Researcher: The target is a DUF4054 domain-containing protein from Enterobacterales: MPKNQSLPAVSDFRREFPQFADPAKYPEAQIQFRLNLADELLTENVTGKKLFPYFAGLFVAHYMTLWAADSRAMLAGGPGGSTNGVQSSSPLTR

The starting binder is a nanobody: QLQLVESGGGLVQAGGSLRLSCTASGSSDAMGWFRQGPGKEREFVASIIVASGFTWYADSVKGRFTISRDNAKNTLYLQMNSLKSEDTAVYYCAAFNFGPTRDFTAHWGKGTRVTVSS

Co-folded model of the target and the binder:
């Protein structure tokens, strides 16, 4: 359950950033994880309810960009891309 | 301290064009333009994600405004075409840092005034 009432849903995010609309390329779970992170790290009391969804959206768009680049490196199988079976999810956390 | 300096505001007739600039003293994860009209709350205009170049526009400006960034100069631009009286506002440059070693921080310029006369 979101702490901030104006937190966007995944569908709101994809509508605002149509570059992330393809669920095969940008899975819902990855977007939802970053929305949950934005909900933990931002508060409407500081941003105001009107601007909160835009700040959360920019946060998610930034980290989805990094996730997608990291995932492509992992799939390409370069020296860092397949290291010791490490999953692509680790560097985005805190 | 990240500093943002806007320029390019002025008085223009409806249907006219202006180009706003914002020079940042350092890097950021995202940048954008927000505006505040007389007696109104600050509202979103346009943004760009620095790493991808992906852009987002408010519906009210889509097709009329274009956001862009010169990465080498840390300079953000807003090309405003087909200006309307409702575009009259103080336009603020914003930069956002989302890194895990710091809380979300939004950095704001002092703003540049745009007045569209009818």
């Amino acid at each position: 359950m979101p702490k901030n009432q104006s937190l966007p849903a995944v569908s709101d995010f994809r509508r605002e950033f149509p570059q992330f609309a393809d669920p095969a390329k940008y899975p819902e779970a990855q977007i939802q994880f970053r929305l949950n992170l934005a909900d933990e790290l931002l508060t409407e009391n500081v941003t105001g309810k009107k601007l909160f969804p835009y700040f959360a959206g920019l946060f998610v768009a930034h980290y989805m960009t990094l996730w997608a680049a990291d995932s492509r490196a992992m799939l390409a199988g370069g020296p860092g891309g397949s290291t010791n079976g490490v999953q692509s999810s680790s560097p985005l956390t805190r | 301290q990240l500093q943002l300096v806007e320029s390019g505001g002025g008085l223009v007739q409806a249907g006219g064009s202006l180009r706003l600039s914002c020079t940042a003293s350092g890097s950021s994860d995202a940048m954008g333009w927000f505006r505040q009209g007389p007696g109104k709350e600050r509202e979103f205009v346009a943004s760009i994600i620095v790493a991808s170049g992906f852009t987002w526009y408010a519906d009210s400006v889509k097709g009329r405004f274009t956001i862009s960034r010169d990465n080498a100069k840390n300079t953000l631009y807003l090309q405003m075409n087909s200006l309307k009286s409702e575009d009259t506002a103080v336009y603020y440059c914003a930069a956002f840092n989302f890194g895990p070693t710091r809380d979300f921080t939004a950095h704001w310029g002092k703003g540049t005034r745009v007045t569209v006369s009818s």

Where do they meet?

Modeller: On a largely helical site, where the target's Leu42, Phe55, Leu58 and Phe59 offer hydrophobic surface and its Glu16, Gln19, His62 and Tyr63 offer polar groups. Numbering is sequential along each chain, with no antibody scheme. All structures and shifts in binding here are computed, not measured.

Researcher: How does a candidate fare with alanine 51 to isoleucine, tryptophan 56 to tyrosine and phenylalanine 104 to glutamate?

Modeller: It ties with the start in silico and is set aside. Ile51 packs against the target's Thr65 and Leu66, and Tyr56 trades target Glu16 and Tyr54 for a hydrogen bond to Gln19. Glu104 loses the phenylalanine's hydrophobic contacts, so gains and losses may cancel.

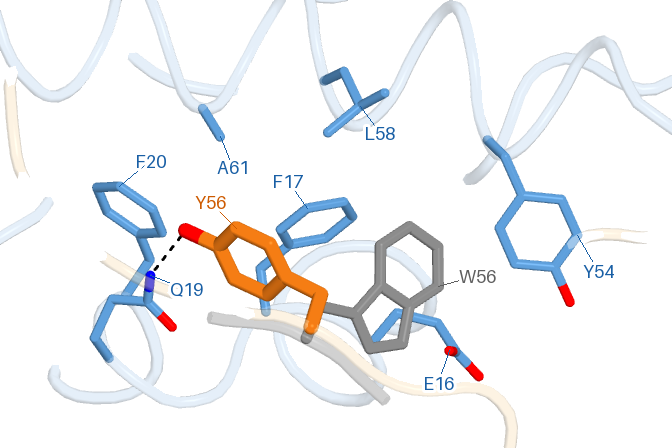
Tryptophan 56 to tyrosine near target Glu16, Phe17 and Gln19, with the old side chain gray, the new one orange and target residues blue. Only one of the repeated predictions is pictured each time, with dashes for its possible hydrogen bonds; only those that persist from model to model count as bonds in the text.

Researcher: And alanine 51 to isoleucine alone?

Modeller: Level again, so the start remains the current lead. Isoleucine rests against target Thr65, which alanine only grazes, but binder Ser52 loses its hydrogen bond to that threonine, perhaps offsetting the gain.

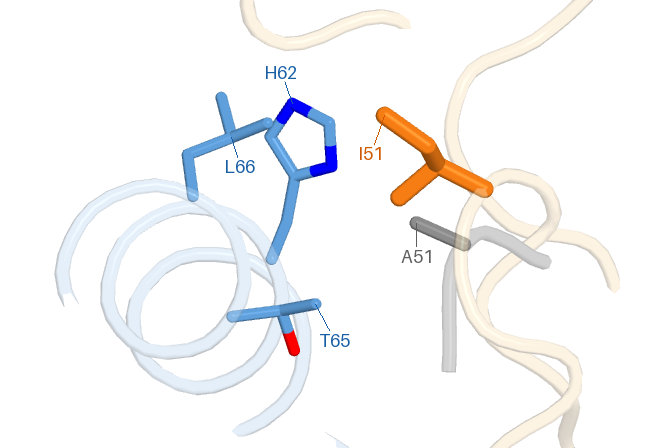
Alanine 51 to isoleucine beside target His62, Thr65 and Leu66.

Researcher: What about aspartate 29 to threonine, isoleucine 49 to leucine and glycine 99 to proline?

Modeller: That candidate underperforms in silico. Thr29 and Leu49 keep the same partners, while Pro99 reaches target Leu41, Leu42 and Phe59 and takes over binder Phe98's backbone hydrogen bond to target Tyr63. Binder Ser52 leaves target Thr65. No single mutation can be blamed.

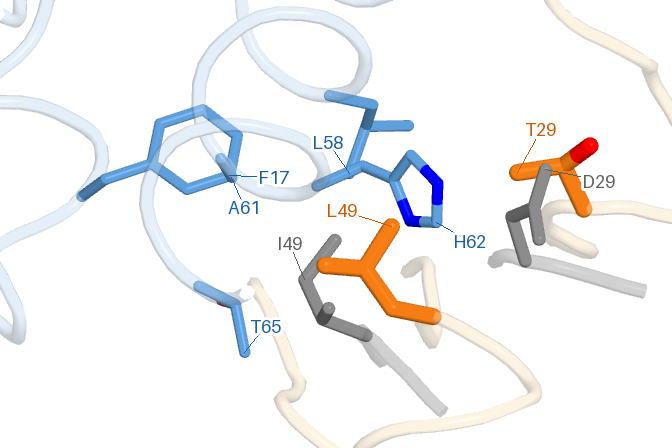
Isoleucine 49 to leucine and aspartate 29 to threonine, with target Leu58, Ala61 and His62.

Researcher: Suppose alanine 51 to isoleucine comes with phenylalanine 96 to isoleucine and glycine 99 to serine.

Modeller: This outperforms the start in silico and becomes the current lead. Ile51 meets target Thr65 and Leu66, Ile96 keeps target Phe55 but gives up Leu58, and Ser99 makes only glancing contact. Binder Phe104 shifts from target Phe59 toward Thr47 and Phe55. Since Ile51 alone is neutral, the benefit probably involves one or both of the others.

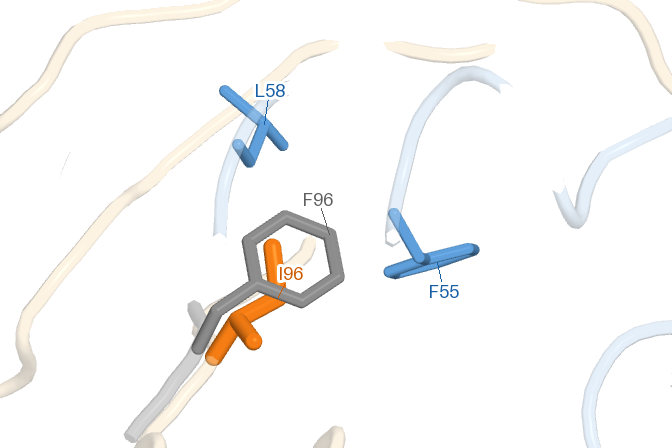
Phenylalanine 96 to isoleucine beside target Phe55 and Leu58.

Researcher: On that design, what does phenylalanine 98 to proline do?

Modeller: It underperforms heavily in silico. The phenylalanine lies against target Leu58, Phe59, His62 and Tyr63, whereas proline merely brushes Tyr63, and the binder shifts position. Losing that broad packing is the likely cost.

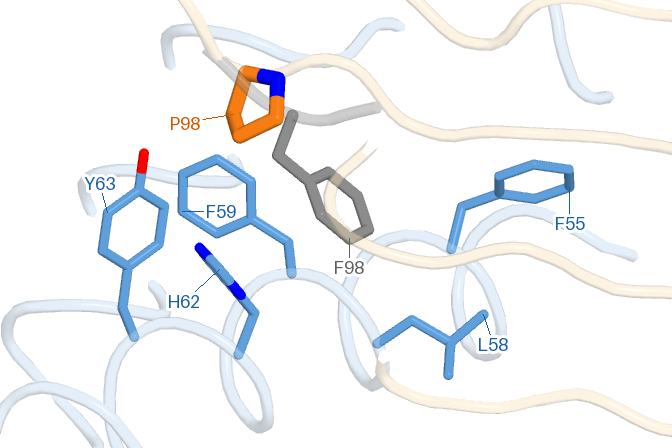
Phenylalanine 98 to proline among target Leu58, Phe59, His62 and Tyr63.

Researcher: And phenylalanine 98 to tyrosine?

Modeller: In silico, it also underperforms by a wide margin. The ring keeps its neighbours and adds a hydrogen bond to the backbone of target Phe59, so the contacts don't explain the drop. Possibly the hydroxyl is costly to bury in a snug hydrophobic space.

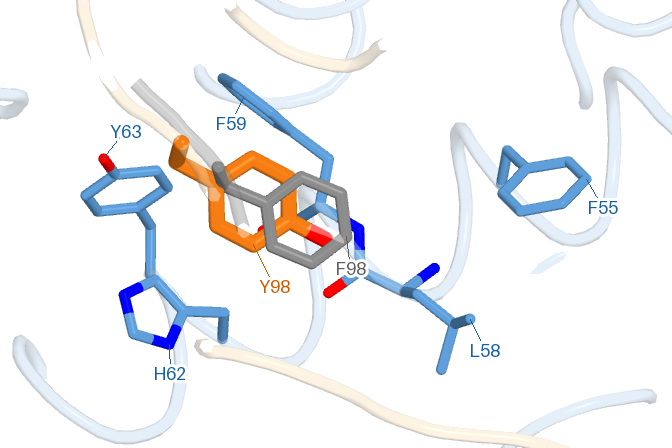
Phenylalanine 98 to tyrosine among target Leu58, Phe59, His62 and Tyr63.

Researcher: What of aspartate 29 to asparagine with isoleucine 49 to tryptophan?

Modeller: The pair severely underperforms the current lead in silico. No reliable binding arrangement emerges, so new contacts can't be described. Ile49 fits against target Leu58, Ala61 and His62, where tryptophan may be too bulky, though its effect isn't isolated.

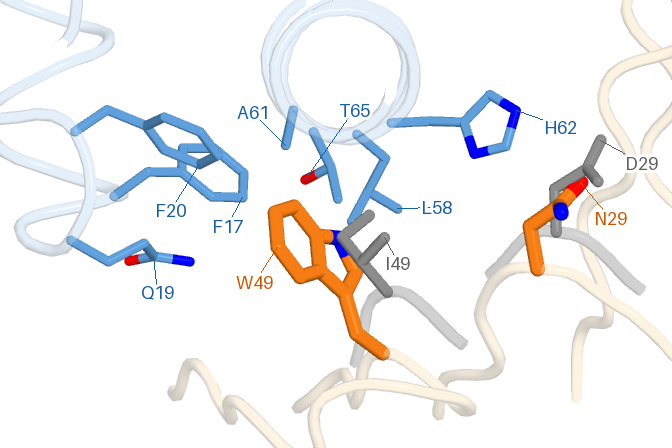
Isoleucine 49 to tryptophan and aspartate 29 to asparagine, with target Leu58, Ala61 and His62.

Researcher: How about phenylalanine 104 to histidine?

Modeller: Histidine underperforms in silico. Phenylalanine covers target Leu42, Val46, Thr47 and Phe55, while the more polar ring reaches only Leu41 and Leu42. Poorer hydrophobic cover may be responsible, a cost that accompanying mutations could mask in the Glu104 candidate.

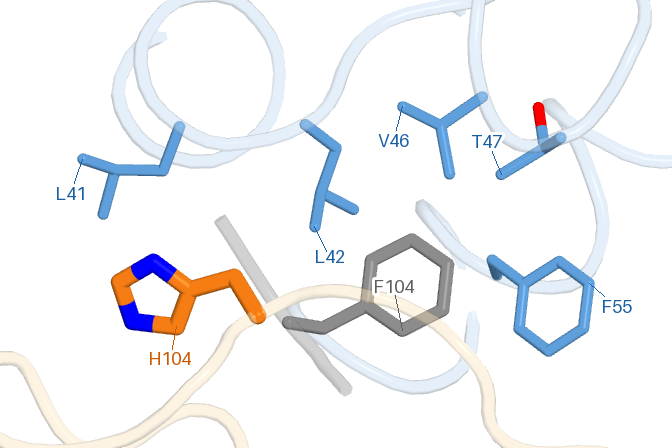
Phenylalanine 104 to histidine near target Leu41, Leu42 and Phe55.

Researcher: And aspartate 103 to glycine?

Modeller: Glycine outperforms in silico and joins the current lead. It gives up aspartate's packing against target Leu42 and hydrogen bond to Thr43, but the backbones of binder Phe98 and Ser99 both gain hydrogen bonds to target Tyr63. Its flexibility plausibly lets the loop settle better.

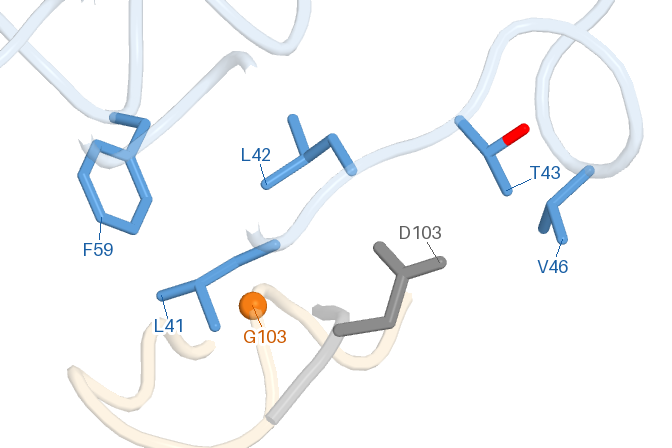
Aspartate 103 to glycine near target Leu42, Thr43 and Phe59.

Researcher: What happens with aspartate 29 to asparagine plus phenylalanine 98 to methionine?

Modeller: Together they underperform in silico. Asn29 adds a hydrogen bond to target His62 and Met98 keeps the ring's partners, but binder Ser99 loses its bond to target Tyr63. A flexible chain may fill the space less well than a flat ring, although either mutation could be responsible.

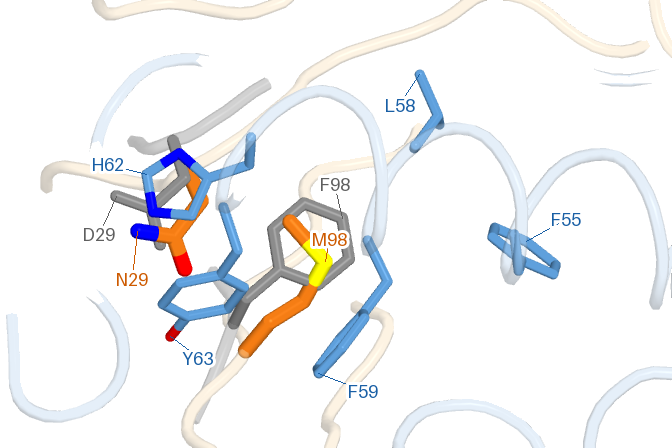
Phenylalanine 98 to methionine and aspartate 29 to asparagine, with target Phe59, His62 and Tyr63.

Researcher: Take aspartate 29 to serine.

Modeller: It roughly matches the current lead in silico and isn't kept. Serine sits against target His62 as aspartate does, suggesting that the negative charge is dispensable.

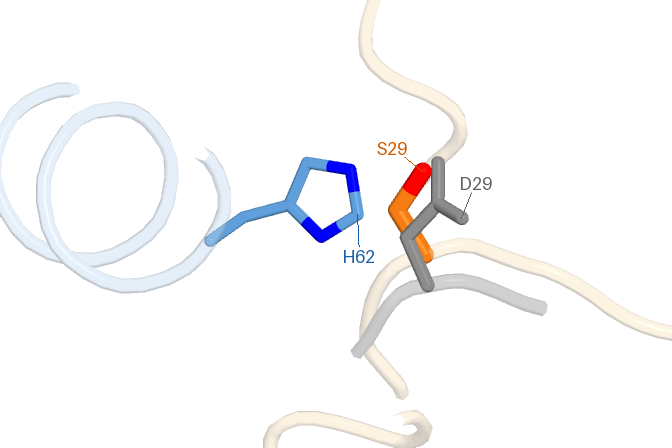
Aspartate 29 to serine beside target His62.

Researcher: And aspartate 29 to arginine?

Modeller: This one underperforms in silico. Arginine still touches target His62 and adds a hydrogen bond to Tyr63, while binder Phe98 and Ser99 lose their backbone bonds to that tyrosine. The long side chain may compete with the loop for the same partner.

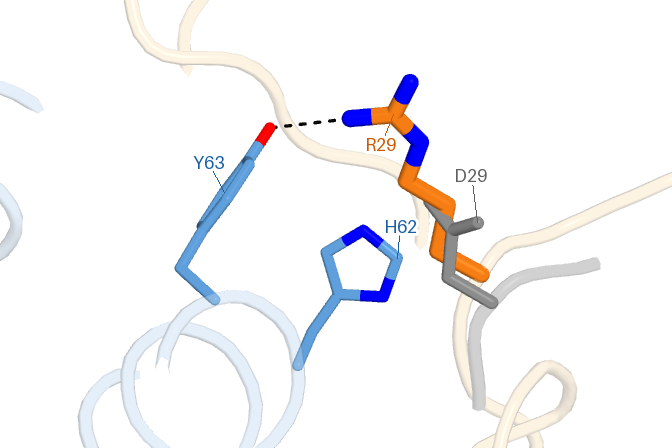
Aspartate 29 to arginine beside target His62 and Tyr63.

Researcher: What about tryptophan 56 to histidine with phenylalanine 104 to methionine?

Modeller: The candidate outperforms in silico, and both mutations carry forward. His56 loses tryptophan's contact with target Gly57 and Leu58, but keeps Phe17, Tyr54 and the hydrogen bond to Glu16, and bonds to that glutamate's backbone too. Met104 retains target Leu42 and Phe55, and binder Asp59 no longer sits near the like-charged target Glu16. A better polar fit may help, but neither mutation can take sole credit.

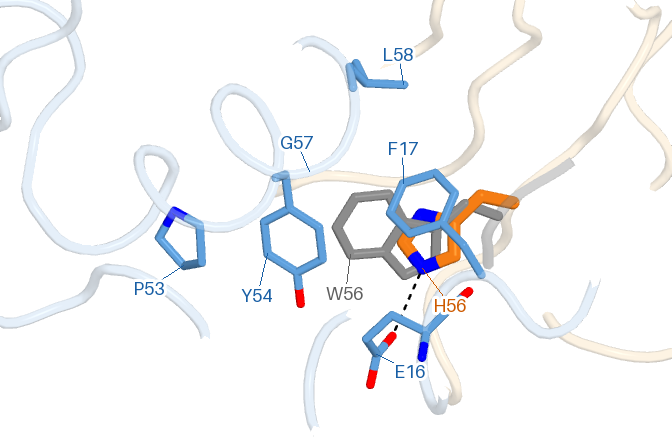
Tryptophan 56 to histidine near target Glu16, Phe17 and Tyr54.

Researcher: How do serine 52 to valine and glycine 103 to aspartate fare?

Modeller: They underperform sharply in silico. Val52 packs against target Thr65, which serine only skims, but Asp103 finds no stable partner and binder Ser99 loses its bond to target Tyr63. That fits the loop preferring glycine, though valine may contribute.

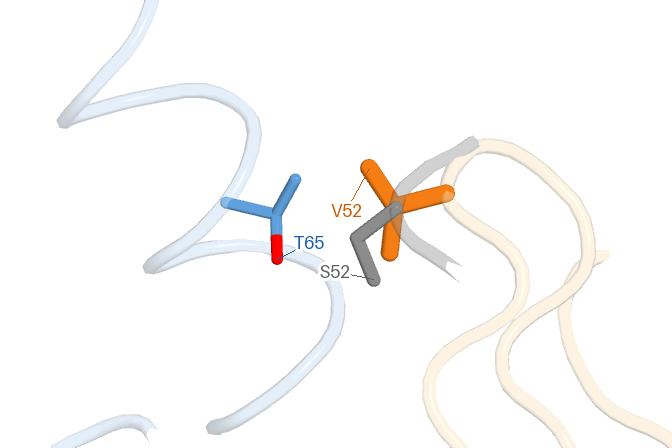
Serine 52 to valine beside target Thr65.

Researcher: Consider aspartate 29 to leucine, isoleucine 49 to valine and isoleucine 96 to valine.

Modeller: In silico, the combination greatly underperforms the current lead. Leu29 and Val96 keep their partners, but the shorter Val49 loses target Leu58 and Ala61. Binder Phe98 and Ser99 also lose their bonds to target Tyr63. Either loss could matter.

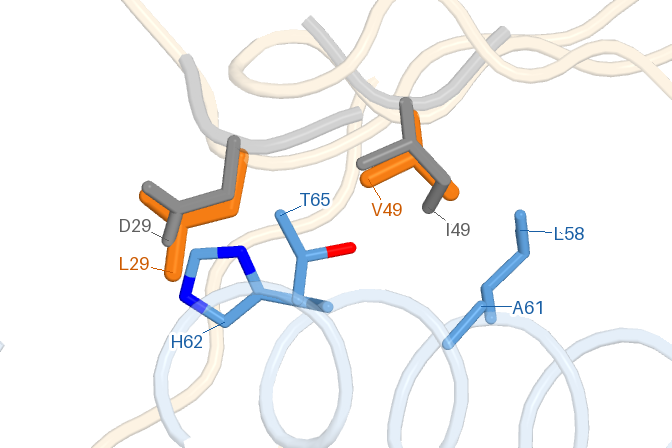
Isoleucine 49 to valine and aspartate 29 to leucine, with target Leu58, Ala61 and His62.

Researcher: And histidine 56 to phenylalanine, phenylalanine 98 to tyrosine and serine 99 to isoleucine?

Modeller: That set underperforms by a long way in silico. Phe56 cannot make histidine's hydrogen bonds to target Glu16, Tyr98 bonds to the backbone of target Phe59 but loses Leu58, and Ile99 has no lasting contact. The loop's backbone bonds to target Tyr63 disappear. Tyr98 is damaging alone, so the others' share is unclear.

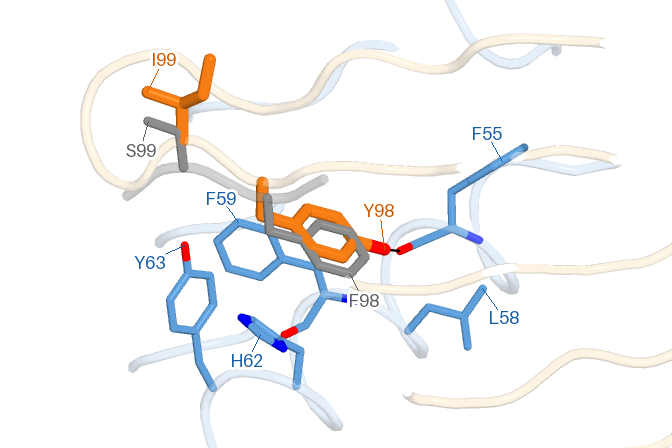
Phenylalanine 98 to tyrosine and serine 99 to isoleucine, with target Phe59, His62 and Tyr63.

Researcher: Which candidate ranks best overall?

Modeller: The one carrying Ile51, His56, Ile96, Ser99, Gly103 and Met104. It far outperforms the start in silico, with a confidently predicted interface: QLQLVESGGGLVQAGGSLRLSCTASGSSDAMGWFRQGPGKEREFVASIIVISGFTHYADSVKGRFTISRDNAKNTLYLQMNSLKSEDTAVYYCAAINFSPTRGMTAHWGKGTRVTVSS

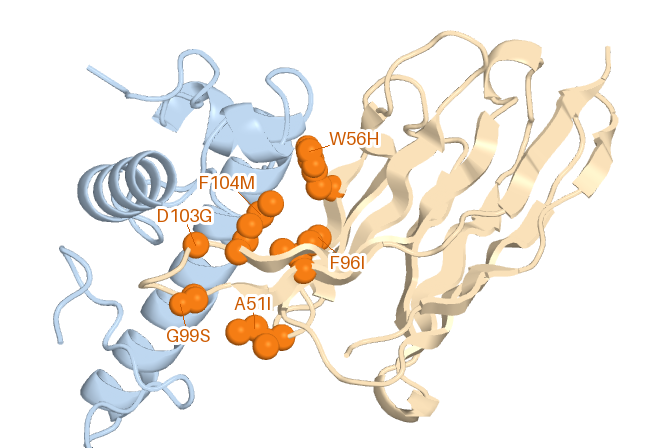
The whole final complex, with the target pale blue, the binder pale orange and side chains that differ from the start as orange spheres.

Researcher: So what does this target want from a binder?

Modeller: The predictions favor a hydrophobic centre, with binder Phe98 against target Leu58, Phe59, His62 and Tyr63, and binder Ile49 against target Leu58, Ala61 and His62. The binder's Phe34, Ile96, Met104 and Trp108 cover target Phe55. Around that centre, they favor Gly103, which seems to let the loop backbone bond to target Tyr63, and His56 bonding to target Glu16, though its benefit appears only alongside Met104. Binder position 29 accepts a small polar residue, aspartate or serine.

They argue against proline or tyrosine at 98, histidine at 104, aspartate at 103 and arginine at 29. Replacing Ile49 also looks risky, though that evidence comes only from combined mutations. An added hydrogen bond alone does not ensure better predicted binding.